Antibody Fv design against a Pseudonocardia PqqD family protein

The target, a PqqD family protein from Pseudonocardia, or possibly one domain of it: MLSVQPKIVEGLDLNELDDGMVVFSESTDTVHHLNHTAAVVLQFCDGTHDADAIAGFVAAAFGLADPPVGATKDCLEALNRQGLVS

The starting Fv: VH: QVQLVQSGAEVKKPGASVKVSCKVSGYTLTDLVIHWVRQAPGKGLEWMGGFISVADKAIYAQKFQGRVTMTEDTSTDTAYMELSSLRSEDTAVYYCATLGLFSYERELLGPWGQGTLVTVSS VL: QSVVTQPPSVSAAPGQKVTISCSGSSSNIGSYGVSWYQQLPGTAPKLLIYDNNKRPSGIPDRFSGSKSGTSATLGITGLQTGDEADYYCGTYDSFRFSYVFGGGTKLTVL

In silico complex, binder last:
């Protein structure tokens, strides 16, 4: 179940690549490949920011009039389905 | 009168690292996103990433992920960009810039640093 | 190959009007505000236009911007020899989760 302030689950090995990230889960013994967008969103998941805040950081970084709340929520839900955030 | 003043030119060997500084004056660094943009000789502008002070986190262009680190020291109002594992292709002028952060502080739109030439040669 | 494309060069006589195009897609120009930057020879770029059509303080009104669909345009009227520069468009690209610049356009004033 996805928390209001998502946090990376414990027991993950995060390995940055040129084109994304490889995540190894010790608890499930699984490997996950994340594209650049998912890797960046995952790194904002420290348990202190909700989806609106993460979208706000993206908007601030790129001068966006409208924070990409829908896309951020979709990305967080996908990460949660993979068992990478809670 | 927001100004971005960068550190001086550097000459590096392949495989080394470089750390470029960008001192902000006339505004509080913590309210900015400082971007880093490079320009190889005779080439166009290439965005490298930006540091979001309020989040204490950077977003990097995919091409530089794993080689670049962007940081800030708020006690000195200075942003930093460090690029590691330098190659000859990294020879460029490196700019810090605000790029227009945009919605409420119009006098802060647009400032660029003067640029820092980094030459990578053996 | 550029995510957003610009003509490599344009030219016009003093006093005339020129336009510089910036072509992209729905993941960038079609969805997000476009900025324009002027780079005079040997200098850092300078913000000229932001949010498609807005001018920062100090930019004369003979510089204008517009956007239609996935294409943006910089207009310069009353051309002066001091307008000779490289011009870049820039915007956010959601597909790459990155800021992107066009390849640049060299303006020559004859």
């Amino acid at each position: 179940m996805l928390s209001v302030q998502p946090k990376i689950v414990e027991g993950l090995d995060l390995n940055e690549l040129d084109d994304g990230m490889v995540v190894f889960s010790e608890s499930t013994d699984t490997v996950h490949h994340l594209n650049h967008t998912a890797a960046v969103v995952l790194q904002f998941c420290d348990g202190t920011h909700d989806a609106d805040a993460i979208a706000g950081f993206v908007a601030a970084a790129f001068g966006l009039a409208d924070p990409p709340v829908g896309a951020t929520k979709d990305c967080l839900e996908a990460l949660n389905r993979q068992g990478l955030v809670s | 009168q927001v100004q971005l003043v960068q550190s001086g030119a550097e000459v590096k060997k392949p495989g080394a690292s470089v750390k470029v500084s960008c001192k902000v004056s006339g505004y509080t660094l913590t309210d900015l996103v400082i971007h880093w943009v490079r320009q190889a000789p005779g080439k166009g502008l290439e965005w490298m990433g930006g540091f979001i002070s309020v989040a204490d986190k950077a977003i990097y262009a995919q091409k530089f992920q794993g080689r670049v680190t962007m940081t800030e020291d708020t006690s000195t109002d200075t942003a930093y960009m460090e690029l590691s594992s330098l190659r000859s292709e990294d020879t460029a002028v490196y700019y810090c810039a605000t790029l227009g952060l945009f919605s409420y502080e119009r006098e802060l739109l647009g400032p660029w640093g003067q640029g820092t030439l980094v030459t990578v040669s053996s | 190959q550029s995510v957003v494309t610009q003509p490599p060069s344009v030219s016009a006589a003093p006093g005339q009007k020129v336009t510089i195009s910036c072509s992209g897609s729905s993941s960038n120009i079609g969805s997000y505000g476009v900025s324009w930057y002027q780079q005079l020879p040997g200098t850092a770029p300078k913000l000229l236009i932001y949010d498609n059509n807005k001018r920062p303080s100090g930019i004369p009104d003979r510089f204008s911007g517009s956007k239609s669909g996935t294409s943006a345009t910089l207009g310069i009227t009353g051309l002066q020899t001091g307008d000779e520069a490289d011009y870049y468009c820039g915007t956010y690209d959601s597909f790459r989760f990155s800021y992107v610049f066009g390849g640049g356009t060299k303006l020559t004033v004859l």

The site is largely a hydrophobic patch on the target's helices, formed by T37, V40, F44, F57, V58, A60, A61 and F62 and continuing into the loop at G63 and L64. Target E16, D19 and H36 make a polar rim, which meets the heavy-chain framework. Antibody residues are labelled heavy-chain or light-chain and numbered sequentially along each chain. All structures and binding effects here are computed, and none has been measured. Each mutant is made from the current lead, meaning the best design so far, and compared with it.

The first mutant combines heavy-chain A55L with light-chain Y32R/Y92D. The alanine rests on target F57, both tyrosines touch target L64, and light-chain Y92 also meets target F62. The prediction places this mutant far below the starting design, which remains the current lead. No reliable bound structure emerges. Charges beside a hydrophobic patch or extra bulk near target F57 could each be responsible.

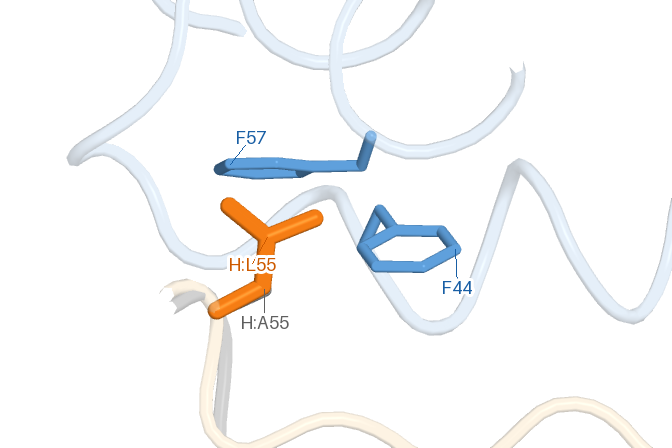
Heavy-chain A55L overlaid on the earlier pose near target F44 and F57, with the old side chain gray, the new one orange and target residues blue. The close-ups each come from a single predicted structure, whose polar contacts are dashed; the text counts only contacts that most of the models share.

Heavy-chain H35Y comes with light-chain Y99M. The histidine hydrogen-bonds to the backbone of target A61, and the original tyrosine lies against target F62. In this binder, the pair sharply reduces predicted binding and is dropped. The model cannot place the mutant with confidence. A longer tyrosine may be unable to reproduce the histidine's hydrogen bond, though neither edit is tested alone.

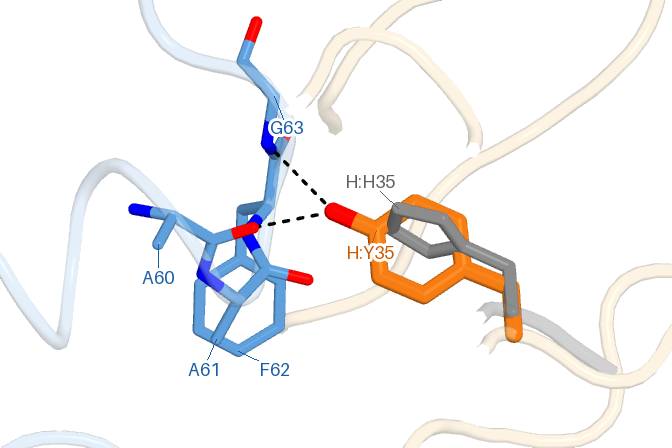
Heavy-chain H35Y beside target A60, A61, F62 and G63.

Heavy-chain V54T and light-chain Y92H replace a valine on target F57 and a tyrosine on target F62 and L64. With the current lead as the baseline, they greatly lower computed affinity and are not kept. The new contacts are uncertain. One possibility is that the smaller, more polar histidine covers target F62 and L64 poorly.

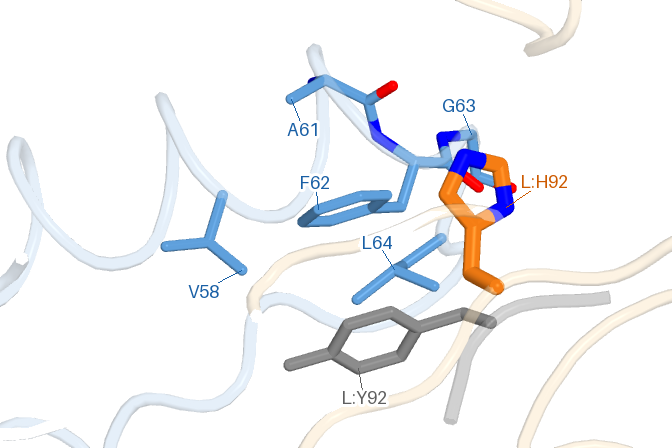
Light-chain Y92H overlaid on the earlier pose near target F62, G63 and L64.

Heavy-chain H35S/I52L/A55L changes the histidine bonded to target A61, the isoleucine spanning target F57 and A61, and the alanine on target F57. In the model, this combination seems strongly unfavorable to binding, and the current lead stands. There is no dependable pose to inspect. Serine may be too short for the hydrogen bond, and either leucine could disturb the fit around target F57.

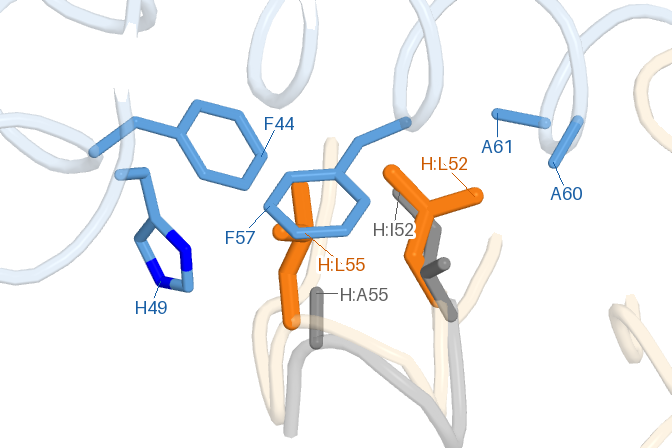
Heavy-chain I52L/A55L overlaid on the earlier pose near target F44, F57 and A61.

Heavy-chain L29I alters a CDR-H1 residue that has no lasting contact with the target. Predicted binding is about steady, and the edit is not carried forward. Isoleucine also stays clear of the target, which probably explains the result. Elsewhere, heavy-chain Q62 picks up packing and a hydrogen bond to the backbone of target D18, with no evident benefit.

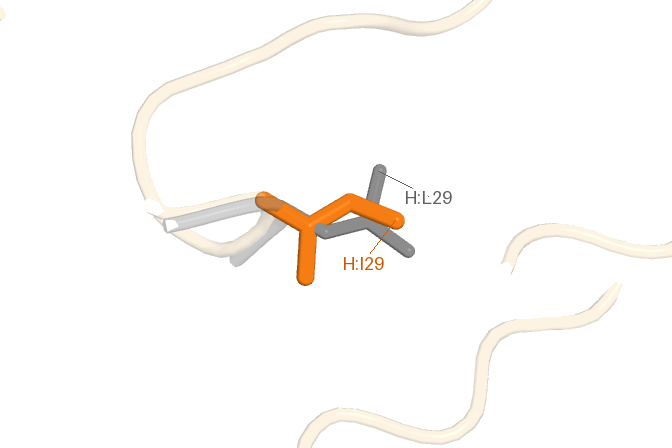
Heavy-chain L29I, with no target residue near enough to draw.

Heavy-chain A55L now appears alone, enlarging the CDR-H2 alanine that touches target F57. The computed binding outcome is a large loss, so alanine stays. The complex is no longer confidently modelled, perhaps because there is too little room for leucine. This edit could by itself account for the losses in both earlier mutants that contain it, so those say little about their other edits.

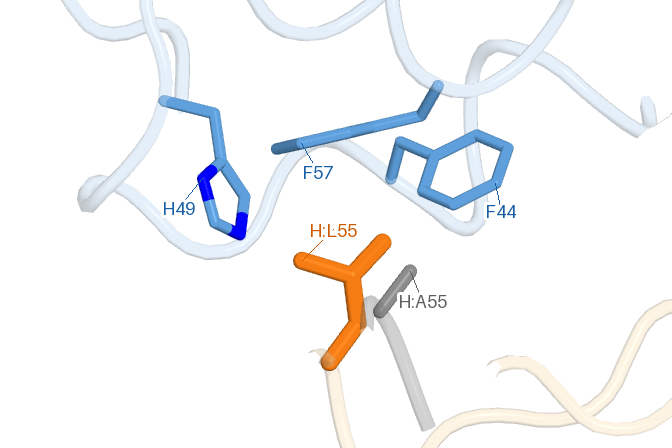
Heavy-chain A55L with target F44, H49 and F57.

Heavy-chain V33M is paired with light-chain F97D. The valine touches target A60 and A61, while the phenylalanine sits among target T37, V40 and V58. The model ranks the pair far below the current lead, which is retained, and settles on no clear pose. Burying aspartate against valines is a likely cost, although the longer methionine may also crowd the helix.

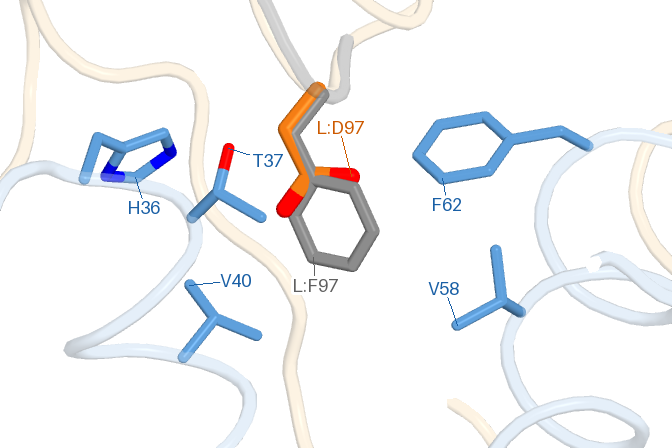
Light-chain F97D overlaid on the earlier pose near target T37, V40 and V58.

Light-chain F97L/S98A changes that same CDR-L3 phenylalanine and the adjacent serine, which only grazes target F62. The pair boosts predicted binding and becomes the current lead. Leucine keeps target T37 and V40 and trades V58 for F62, while alanine remains marginal. Heavy-chain Q62 gains target D18, a contact already seen without benefit. Leucine plausibly suits the nonpolar surface and alanine may affect the loop's shape, but the contacts do not show which edit helps.

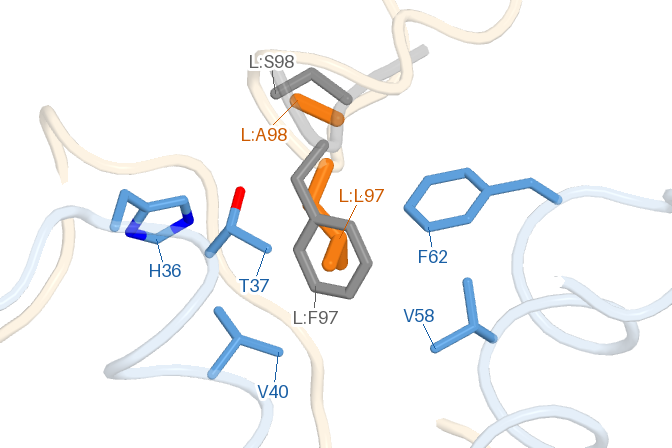
Light-chain F97L/S98A with target T37, V40, V58 and F62.

Heavy-chain I52V/A58L edits CDR-H2, where the isoleucine now touches target F44, F57 and A61 and the alanine's backbone hydrogen-bonds to target Q43. Relative to the current lead, modelled affinity falls steeply, and both edits are discarded. No trustworthy pose is available. Valine could leave a gap in the packing, or leucine could displace the loop's backbone.

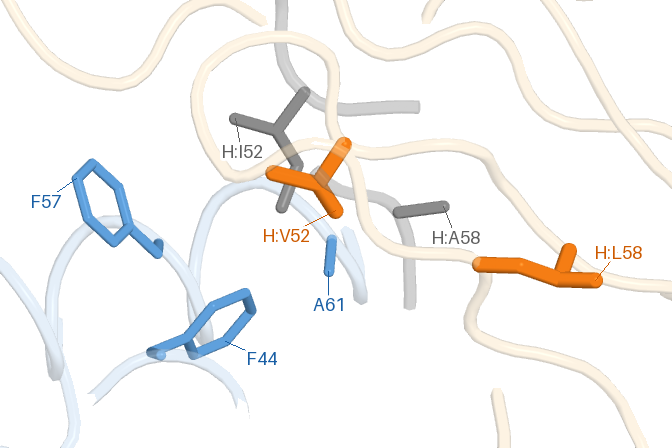
Heavy-chain I52V/A58L with target F44, F57 and A61.

Heavy-chain V54E joins light-chain R96L/L97F. Beforehand, the valine touches target F57, the arginine just brushes target H36, and the leucine lies on target T37, V40 and F62. The set appears favorable to binding in the model and becomes the current lead. Glutamate still rests on target F57, light-chain L96 packs against target H36, and the restored phenylalanine meets target T37, V40, V58 and P68. Heavy-chain A55 adds target F44, while heavy-chain Q62 loses target D18. Fuller packing by CDR-L3 is a reasonable explanation, but no single edit can be credited.

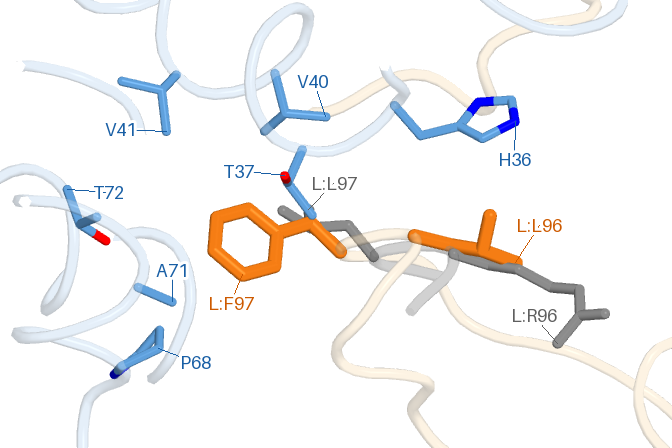
Light-chain R96L/L97F with target H36, T37, V40 and P68.

Light-chain F97W enlarges the ring that lies on target T37, V40, V58 and P68. Predicted binding is higher, and this mutant becomes the current lead. Tryptophan keeps those partners and adds target V41, and heavy-chain Q62 regains target D18. The edit is isolated here, and the likely reason is that the broad indole ring fills this mostly nonpolar recess more completely.

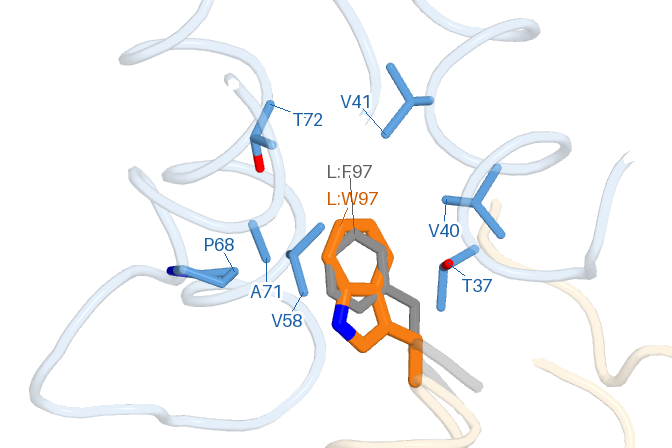
Light-chain F97W with target T37, V40, V41, V58 and P68.

Heavy-chain K57F/A58G/L101V replaces a lysine on target F44, the alanine whose backbone bonds to target Q43, and a CDR-H3 leucine on target F62. Against the current lead, the predicted outcome is a heavy loss, and the set is dropped. Phenylalanine touches target Q43 and F44, glycine makes no stable contact, and valine meets target G63 in place of F62. The missing hydrogen bond, perhaps a result of glycine's flexibility, and the lost packing on target F62 may both contribute.

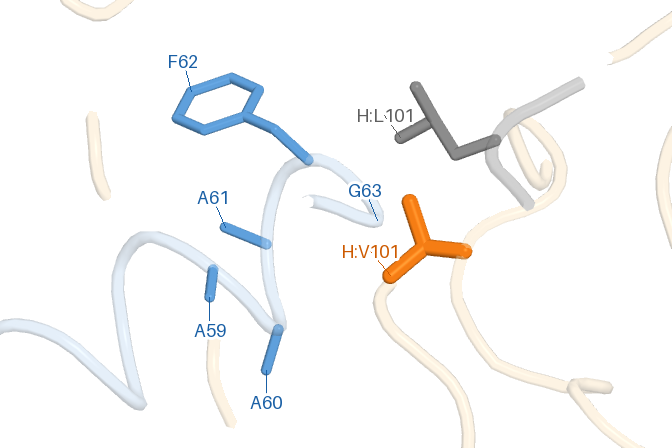
Heavy-chain L101V near target A61, F62 and G63, with the earlier binder overlaid on the new pose.

Light-chain W97Y exchanges the indole on target T37, V40, V41, V58 and P68 for a phenol. The prediction puts it below the current lead, so tryptophan stays. Tyrosine holds target T37, V40 and V58 but misses V41 and P68. The backbone of light-chain F95 gains a hydrogen bond to target T37, while heavy-chain Q62 loses its bond to target D19. The smaller ring probably leaves part of the recess unfilled.

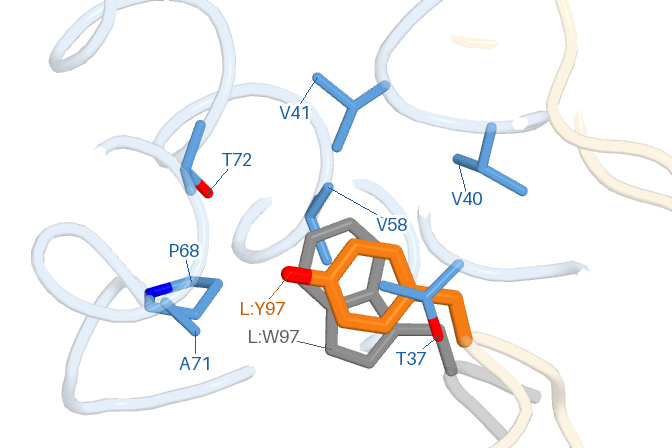
Light-chain W97Y with target T37, V40, V41, V58 and P68.

Heavy-chain V33T/I52W comes with light-chain F95Y. The valine touches target A61, the isoleucine spans target F57 and A61, and the phenylalanine scarcely reaches target T37. These edits greatly reduce modelled binding and are set aside. The pose is unresolved, so the cause is uncertain, though tryptophan may be too bulky for the space that isoleucine occupies.

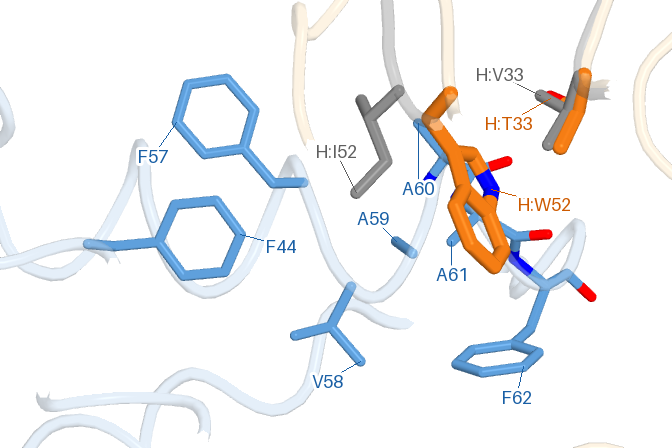
Heavy-chain V33T/I52W overlaid on the earlier pose near target F44, F57, A60 and A61.

Heavy-chain I52L and light-chain W97F alter the isoleucine on target F57 and A61 and the tryptophan in the recess around target V40. They take expected affinity far below that of the current lead, and neither is kept. Leucine retains target F57 but shifts from A61 to A60. Phenylalanine loses target V41 and P68, and the backbone of light-chain F95 again bonds to target T37. Poorer fit at both positions is plausible, but their shares cannot be separated.

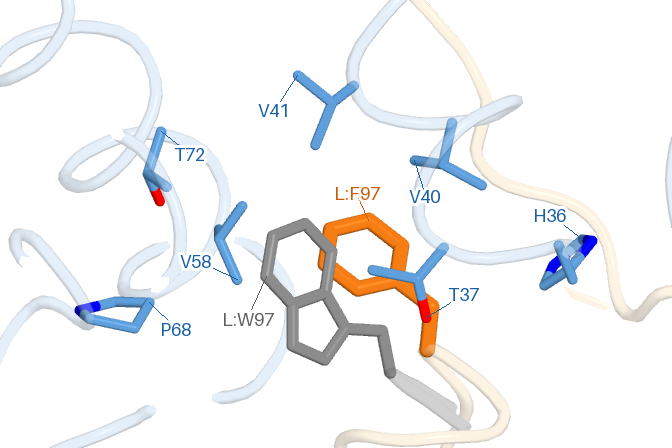
Light-chain W97F with target T37, V40, V41, V58 and P68.

Light-chain Y99S removes a ring that leans on target F62. It seems roughly inconsequential for predicted binding, and the current lead keeps its tyrosine. Serine hardly reaches target F62, whose other partners presumably suffice. This tolerance hints that heavy-chain H35Y is the costly edit in its earlier pairing with light-chain Y99M, although methionine need not behave like serine.

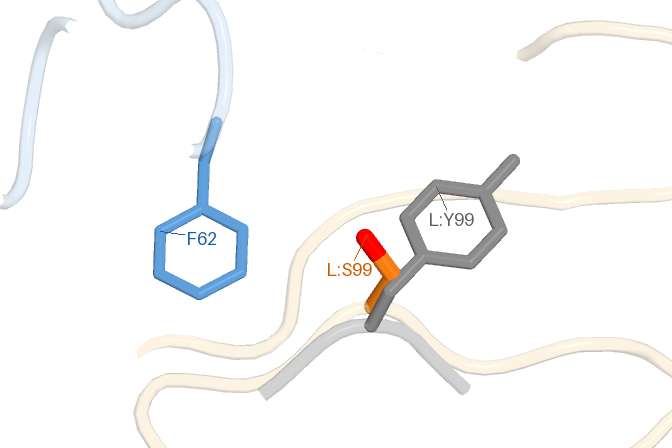
Light-chain Y99S beside target F62.

Heavy-chain E54V/K57Y restores valine in place of the glutamate on target F57 and replaces the lysine on target F44. Computed binding is much lower, and the pair is dropped. No confident structure is available to explain it. Valine is compatible with a bound pose in earlier leads, so suspicion falls on the tyrosine, but losing the glutamate may matter too.

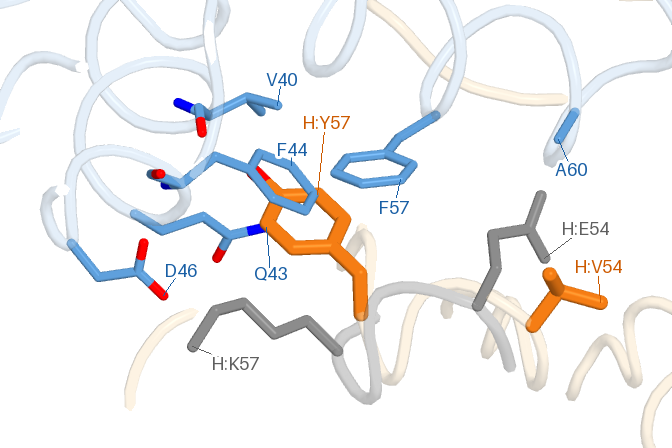
Heavy-chain E54V/K57Y overlaid on the earlier pose near target Q43, F44, D46 and F57.

Heavy-chain L101D/F102Y changes the CDR-H3 leucine on target F62 and a phenylalanine that now only skims target G63. The predicted binding outcome is about a wash, leaving the current lead in place. Aspartate has little contact with target F62, while tyrosine settles against target G63. These positions may be peripheral enough to accept polar groups, or the two effects may cancel.

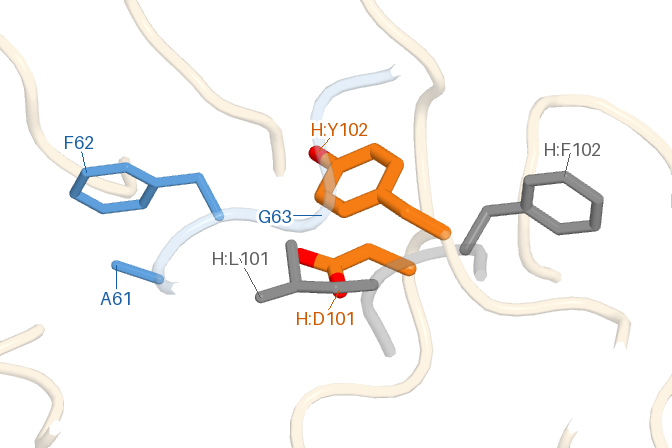
Heavy-chain L101D/F102Y with target A61, F62 and G63.

The best design overall carries heavy-chain V54E and light-chain R96L/F97W/S98A. It is predicted to bind far better than the starting Fv, with moderate confidence in the modelled interface.

Its sequence: VH: QVQLVQSGAEVKKPGASVKVSCKVSGYTLTDLVIHWVRQAPGKGLEWMGGFISEADKAIYAQKFQGRVTMTEDTSTDTAYMELSSLRSEDTAVYYCATLGLFSYERELLGPWGQGTLVTVSS VL: QSVVTQPPSVSAAPGQKVTISCSGSSSNIGSYGVSWYQQLPGTAPKLLIYDNNKRPSGIPDRFSGSKSGTSATLGITGLQTGDEADYYCGTYDSFLWAYVFGGGTKLTVL

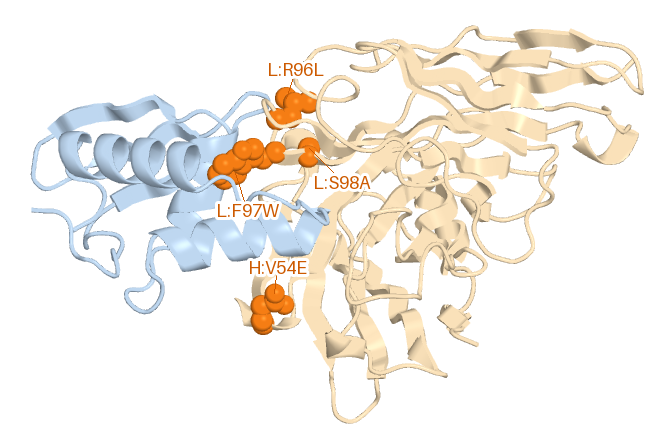
The whole final complex, with the target pale blue, the binder pale orange and side chains that differ from the start as orange spheres.

For this target, the predictions favor close, mostly nonpolar packing from CDR-L3 and CDR-H2. The clearest preference is tryptophan at light-chain 97, which reaches target T37, V40, V41, V58 and P68 and outperforms both phenylalanine and tyrosine in single edits. Around target F44, F57 and A61, they favor keeping the small heavy-chain A55 and probably the branched heavy-chain I52, whose replacements all occur in combined mutants that fare badly. Heavy-chain E54 and light-chain L96 and A98 belong to favored combinations, but their individual value is unknown.

The modelled interface also keeps heavy-chain W47 and I59 and light-chain Y92 on target F62, and light-chain Y32 and Y92 on target L64. Its hydrogen bonds run from heavy-chain H35 to the backbone of target A61, from the backbones of heavy-chain A58 and Y60 to target Q43 and H36 respectively, and from heavy-chain Q62 to the backbone of target D18 and D19. None of these antibody positions is tested alone. Light-chain 99 and heavy-chain 29, 101 and 102 look more tolerant of change.

The predictions argue most directly against leucine at heavy-chain 55 and against shrinking the tryptophan at light-chain 97. With less certainty, because the edits come in groups, they also discourage a negative charge at light-chain 97, an aromatic ring in place of heavy-chain K57, and replacing heavy-chain V33, H35 or A58 or light-chain Y92.